# Mutating a minibinder against a DUF1579 protein

A histidine lies among the hydrophobic side chains of this site, where strands meet loops on a DUF1579 domain-containing protein from Alphaproteobacteria.

Target sequence: MTETVWGTPNAQPVISGNLVAERRLVGNLLEESLRAASGGAVLRRDFLTFNRIEGRWEYMSFDTRAAVGMMTAQSLGREKNGTIALVFQPFALPGEGAGQGQMLRMRQEIVRIGPDHIVKDQYFTLADGLGGEWLAHRYDAVRRP

Starting binder, 63 residues: KLTDAEKNAVFFFFQIAARASGVDTEELIEEAMEIVENAPDDMTMDEAMNELVDLLNRYKKRR

Nothing here is measured in a lab: structures and outcomes alike are computed. Every mutation is in the binder, and each variant is built on the best design so far.

## Variant 1

Asn8Gly with Met33Arg is predicted to bind more strongly than the start, and both carry forward. The starting binder cannot be placed reliably, but this one can. Gly8, in helix 1, grazes target Leu93 and Gly99, while Arg33, in helix 2, brushes target Glu96. Extra room or favorable charge might help, though such faint contacts explain little.

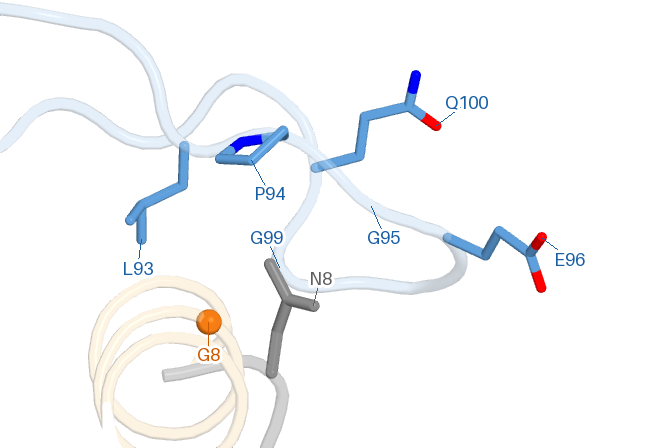
Asn8Gly near target Leu93 and Gly99, with the old side chain gray, the new orange and target residues blue. These views use one predicted model apiece and draw its polar contacts as dashes; the text goes by what most predictions agree on, which may be fewer bonds.

## Variant 2

The takeaway for Met49Leu: predicted binding deteriorates. Met49, in helix 3, rests against target Gly7, Thr8 and Ala11; with leucine, the binder's placement becomes uncertain. A flexible, unbranched chain probably follows this loop better than a branched one.

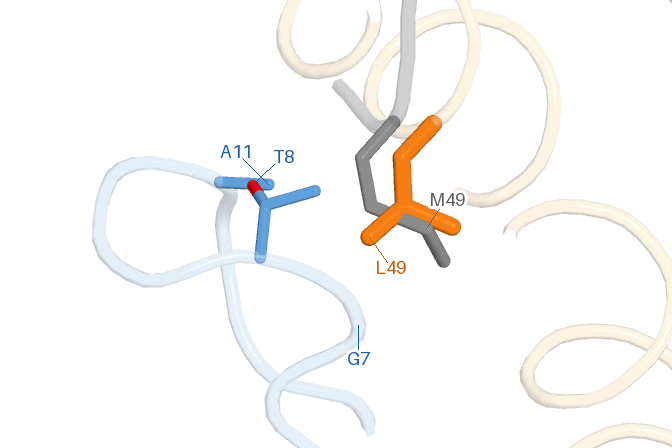
Met49Leu with target Gly7, Thr8 and Ala11.

## Variant 3

The Phe13Tyr, Asp46Gln variant's predicted affinity appears lower, and no dependable complex emerges. Phe13, in helix 1, had contacted target Val5, Gly7, Phe124, Trp134 and Ala136. Asp46, in helix 3, had hydrogen-bonded to target Thr8 and Asn10. Either the added hydroxyl or the longer, uncharged glutamine could be responsible.

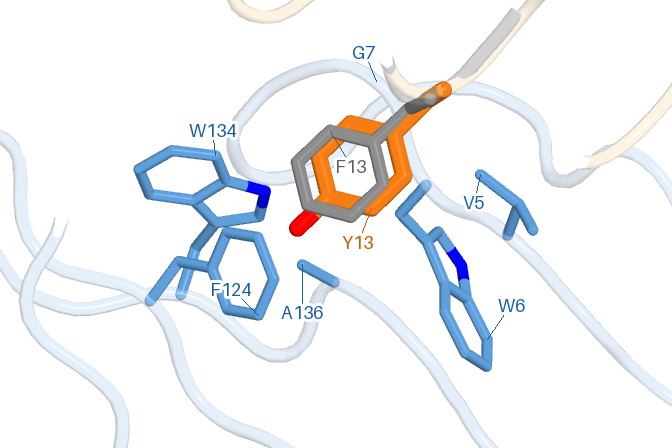
Phe13Tyr with target Val5, Phe124 and Trp134.

## Variant 4

Arg33Asp with Val53Ala is predicted to bind more weakly, without a reliable placement. Alanine shortens a helix 3 side chain that covered target Gln12 and Val14, and aspartate puts negative charge where arginine approached target Glu96. Lost packing and repulsion are both plausible.

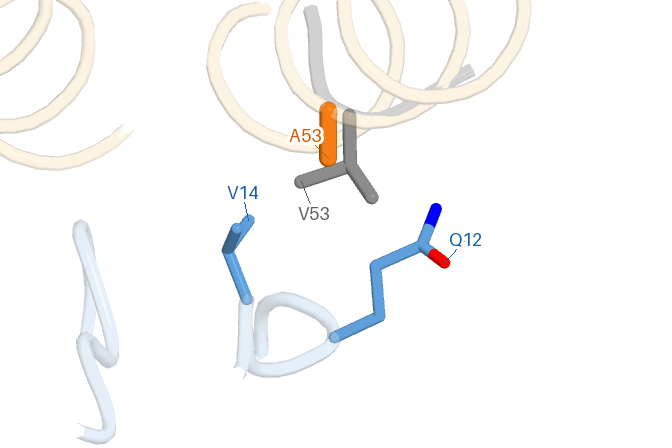
Val53Ala with target Gln12 and Val14.

## Variant 5

For Asp46Tyr with Met49Asn, modelled binding deteriorates and the binding mode becomes unclear. Both original residues gripped the target loop from Gly7 to Ala11. Tyrosine may be too bulky for aspartate's hydrogen bonds, and asparagine too short and polar to replace methionine.

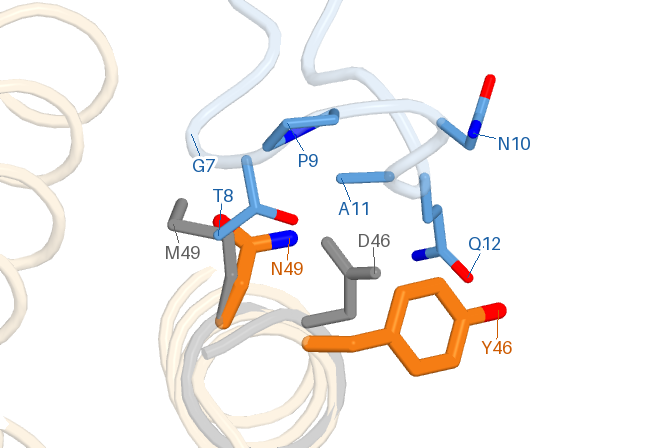
Asp46Tyr and Met49Asn along target Gly7 to Gln12.

## Variant 6

Phe13Gln's predicted affinity is much higher, and it carries forward. Glutamine gives up target Trp134 and Ala136, keeps Val5, Gly7 and Phe124, and hydrogen-bonds to His137 and the Trp6 backbone. Its amide apparently satisfies polar groups that phenylalanine cannot. Binder Ile16 also gains contact with target His137 and a backbone hydrogen bond with Arg65, while binder Met45 reaches target Pro9.

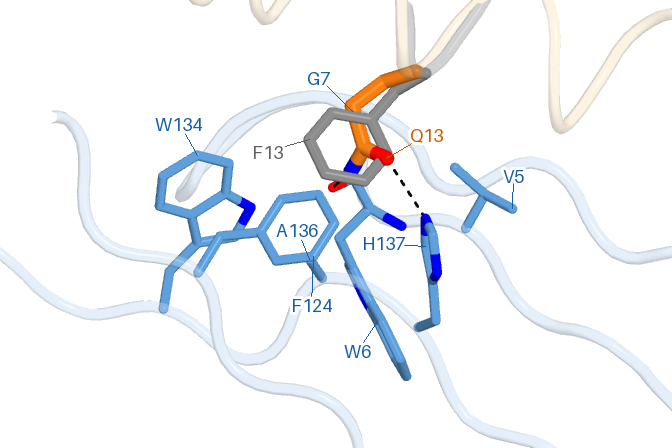
Phe13Gln with target Trp6, Phe124 and His137.

## Variant 7

With Ala5Ser, Glu6Tyr, Gln15Leu and Arg19Lys, the binder is predicted to bind about as strongly as the best design so far, which stays. The first three helix 1 positions had barely reached the target. Ser5 gains a backbone hydrogen bond with target Gln102, while Lys19 stays against target Arg65 but loses arginine's bond to its backbone. Gains and losses may cancel.

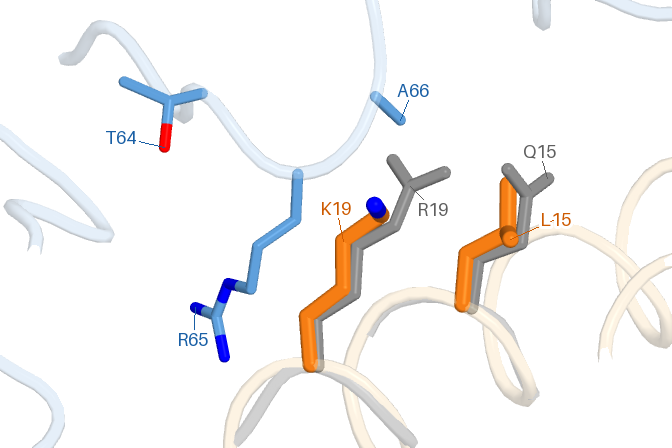
Arg19Lys and Gln15Leu near target Arg65.

## Variant 8

The result for Asp4Asn, Phe12Tyr, Arg19Lys and Ala20Ser: predicted binding improves, and all four carry forward. Ser20 hydrogen-bonds to target Glu3 and Arg65, which alanine only skimmed. Tyr12 retains the hydrophobic patch of target Ala66, Val68, Leu93 and Phe124 but leaves Pro94. Asn4 keeps its neighbors, and binder Lys19 and Ile16 lose hydrogen bonds with target Arg65. Serine's hydroxyl is a plausible contributor, but is not tested alone.

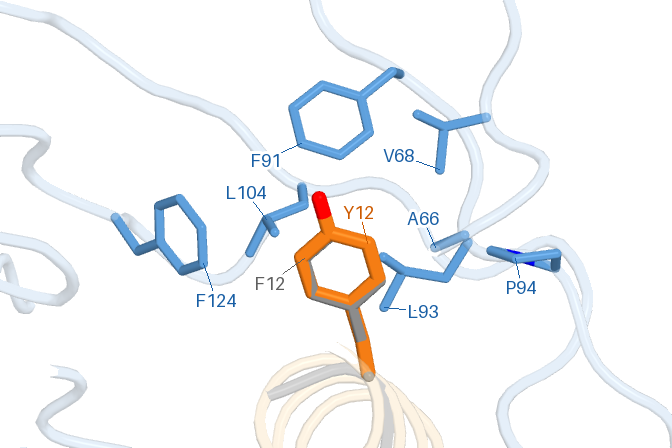
Phe12Tyr with target Val68, Leu93 and Phe124.

## Variant 9

Combining Ala5Leu, Gly8Asn, Gln13Phe and Ala17Gly gives much lower predicted affinity. Phe13 forfeits glutamine's hydrogen bonds, and Gly17 loses alanine's snug fit against target Val5 and Val14; glycine may also loosen helix 1. Binder Asn4 and Glu37 both release target Ala98. New contacts from Leu5 to target Gln102 and Asn8 to target Leu93 do not compensate.

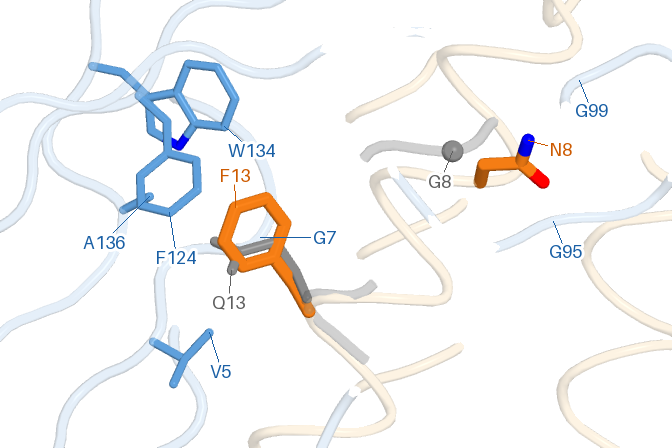
Gln13Phe and Gly8Asn with target Gly99, Phe124 and Trp134.

## Variant 10

Asn4His, Tyr12Trp, Ala17Ser and Met45Val together are predicted to bind more weakly. Trp12 additionally reaches target Phe91, Leu104 and His137, but binder Gln13 loses close contact with that histidine. His4 loses target Ala98, Ser17 loses target Val5, and the shorter Val45 loses target Pro9 and Leu126. These losses may outweigh the larger ring's reach.

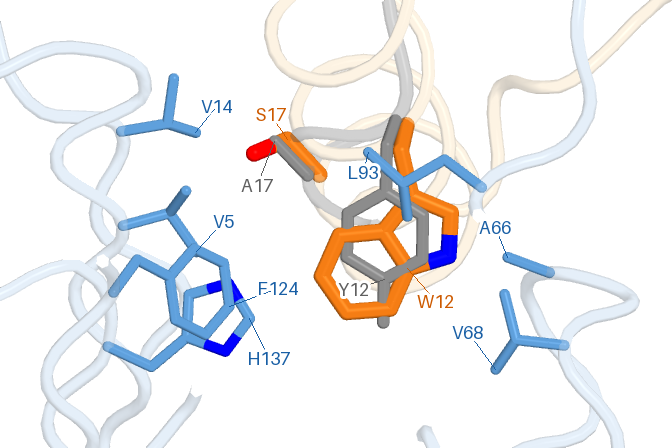
Tyr12Trp and Ala17Ser with target Val5, Val14 and His137.

## Variant 11

For Val10Leu with Ala17Gln, predicted binding holds steady, and neither is kept. Position 10 still only grazes target Thr8. Gln17 keeps alanine's contacts and hydrogen-bonds to the target Val5 backbone. Binder Gln13 gains a bond to the target Gly7 backbone but fits less closely against Val5 and His137, perhaps making an even trade.

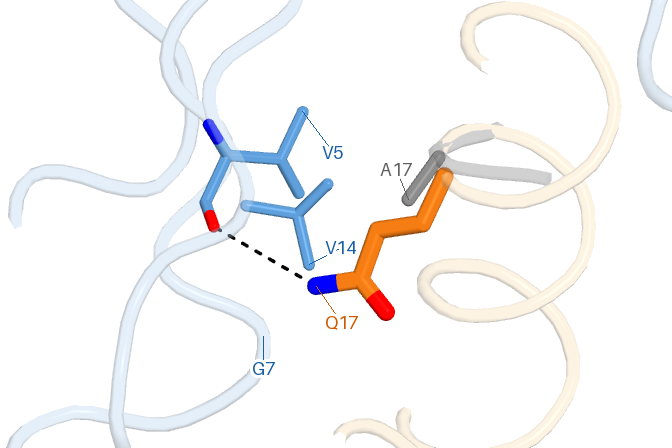
Ala17Gln with target Val5, Gly7 and Val14.

## Variant 12

The Gly8Leu, Gln13Trp, Lys19Glu, Ser20Lys variant's computed affinity is much lower, with no trustworthy complex. Leucine and tryptophan add bulk, the latter in place of glutamine's hydrogen-bonding amide. Lys20 replaces the hydroxyl that bonded to target Glu3 and Arg65, and Glu19 reverses a neighboring charge. The individual effects cannot be separated.

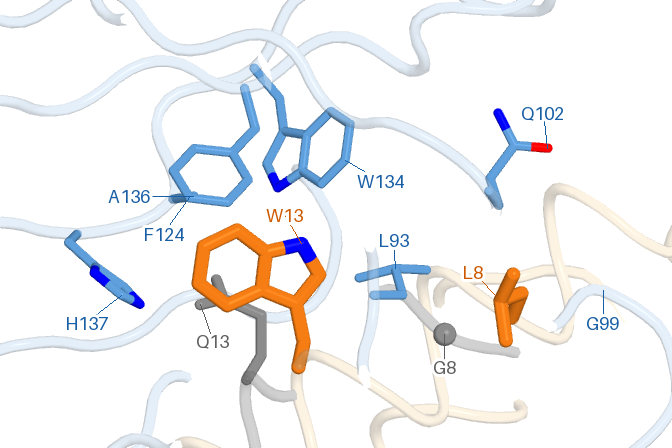
Gln13Trp and Gly8Leu with target Leu93, Trp134 and His137.

## Variant 13

Gln13Phe alone is predicted to bind more weakly. The ring regains target Trp134 and Ala136 but cannot hydrogen-bond to His137 or the Trp6 backbone, and binder Met45 slips off target Pro9. This reversal supports the inference that polar pairing matters more here than extra hydrophobic surface.

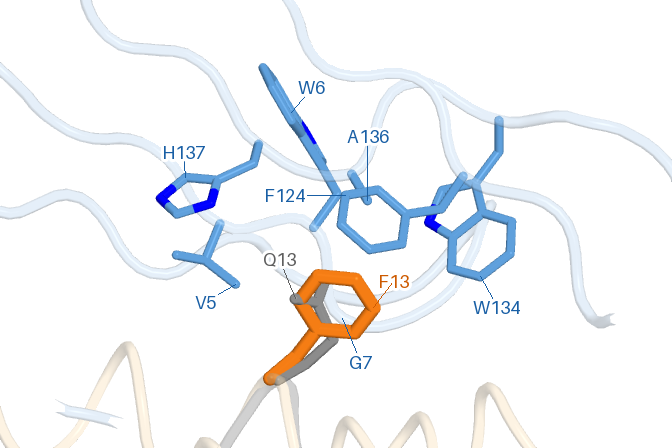
Gln13Phe with target Trp6, Trp134 and His137.

## Variant 14

The takeaway for Asn57Gln: modelled binding is essentially unchanged, and it is not kept. Asparagine, in helix 3, only brushes target Gln12, and glutamine makes no lasting contact, so there is probably little to lose.

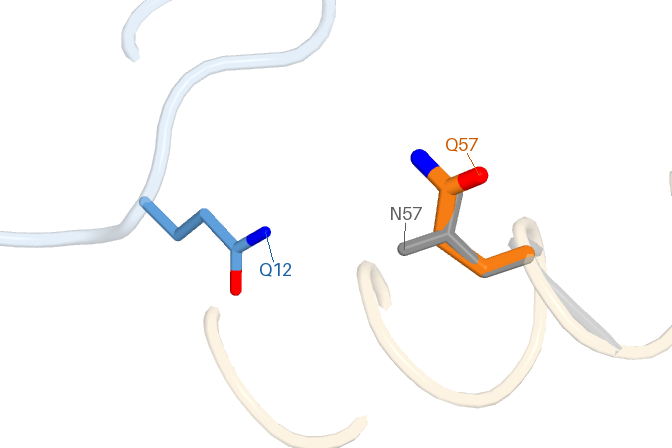
Asn57Gln near target Gln12.

## Variant 15

With Lys7Pro, Ala17Met, Met45Leu and Leu56Ile, predicted affinity is much lower. Met17 and Ile56 preserve their contacts, including target Val14, but Leu45 loses target Pro9 and Leu126 and hardly reaches Thr8. Proline lacks a backbone NH and may distort helix 1, consistent with binder Asn4 leaving target Ala98 and Gln102. Binder Glu37 also loses its bond to target Ala98.

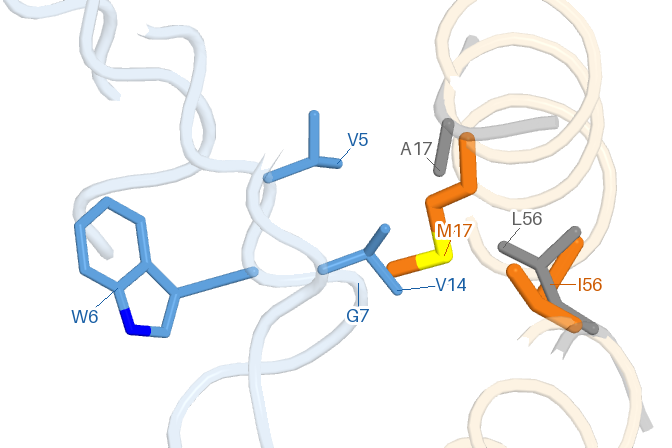
Ala17Met and Leu56Ile with target Val5 and Val14.

## Variant 16

Val10Phe, Glu37Asp, Met45Gln and Asn57Lys together are predicted to bind more weakly. Phe10 settles against target Thr8, and Lys57 hydrogen-bonds to target Gln12. However, Asp37, in helix 2, seems too short to reach the target Ala98 backbone as glutamate did, and polar Gln45 loses target Pro9 and Leu126. Either loss could matter.

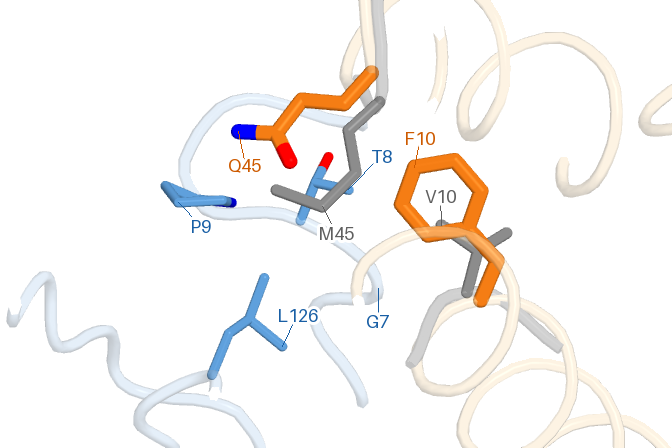
Met45Gln and Val10Phe with target Thr8, Pro9 and Leu126.

## Variant 17

For Ala17Gln with Asp54Ala, predicted binding holds steady, and neither is kept. Gln17 again bonds to the target Val5 backbone while binder Gln13 loosens against target Val5 and His137, suggesting that the glutamines compete for space. Ala54 gives up only a faint contact with target Gln12.

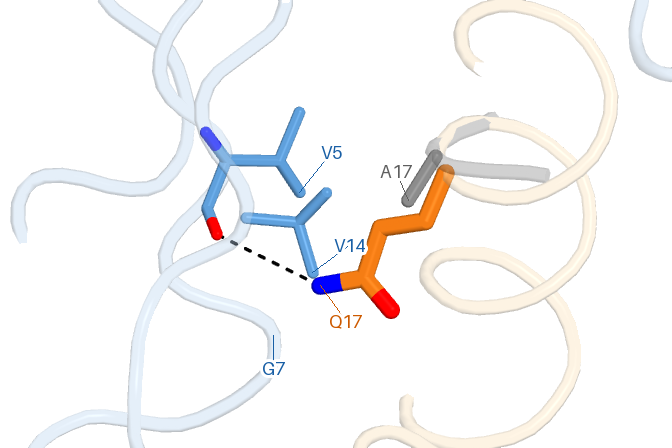
Ala17Gln beside target Val5 and Val14.

## What this target wants

Variant 8 is the best overall, with a confidently modelled interface and predicted binding far stronger than the start's. It carries Asp4Asn, Asn8Gly, Phe12Tyr, Phe13Gln, Arg19Lys, Ala20Ser and Met33Arg.

Final sequence: KLTNAEKGAVFYQFQIAAKSSGVDTEELIEEAREIVENAPDDMTMDEAMNELVDLLNRYKKRR

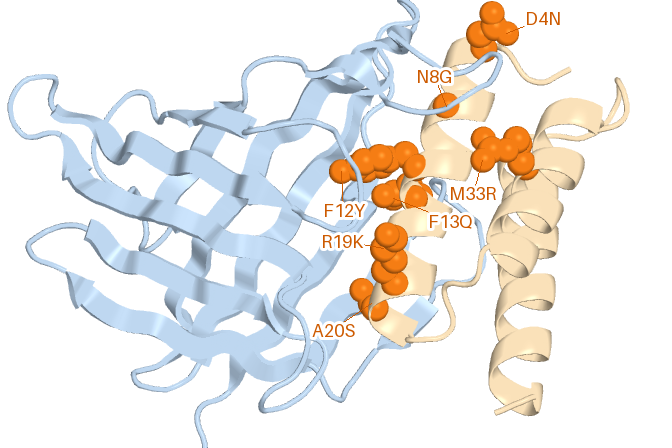
The final complex, with the target pale blue, the binder pale orange and side chains that differ from the start as orange spheres.

In helix 1, the predictions most clearly favor glutamine at binder position 13, pairing with target His137 and the Trp6 backbone. The best design also places aromatic Tyr12 on the hydrophobic patch, Ile16 and Lys19 against target Arg65, and a small hydroxyl at position 20 by target Glu3 and Arg65. Position 17 accepts alanine or glutamine.

In helix 3, the predictions favor flexible methionine at position 49 against the target's Gly7 to Ala11 loop. With less certainty, since their mutations come in groups, they favor methionine at 45, hydrogen-bonding aspartate at 46 and valine at 53. In helix 2, Glu37 has the length to reach the target Ala98 backbone.

The predictions argue against aromatics at position 13 and leucine at 49 and, more tentatively, against proline at 7, glycine at 17 and bulk at 8. Extra contacts at the edge, such as at positions 10 and 57, bring no predicted gain in the combinations tried.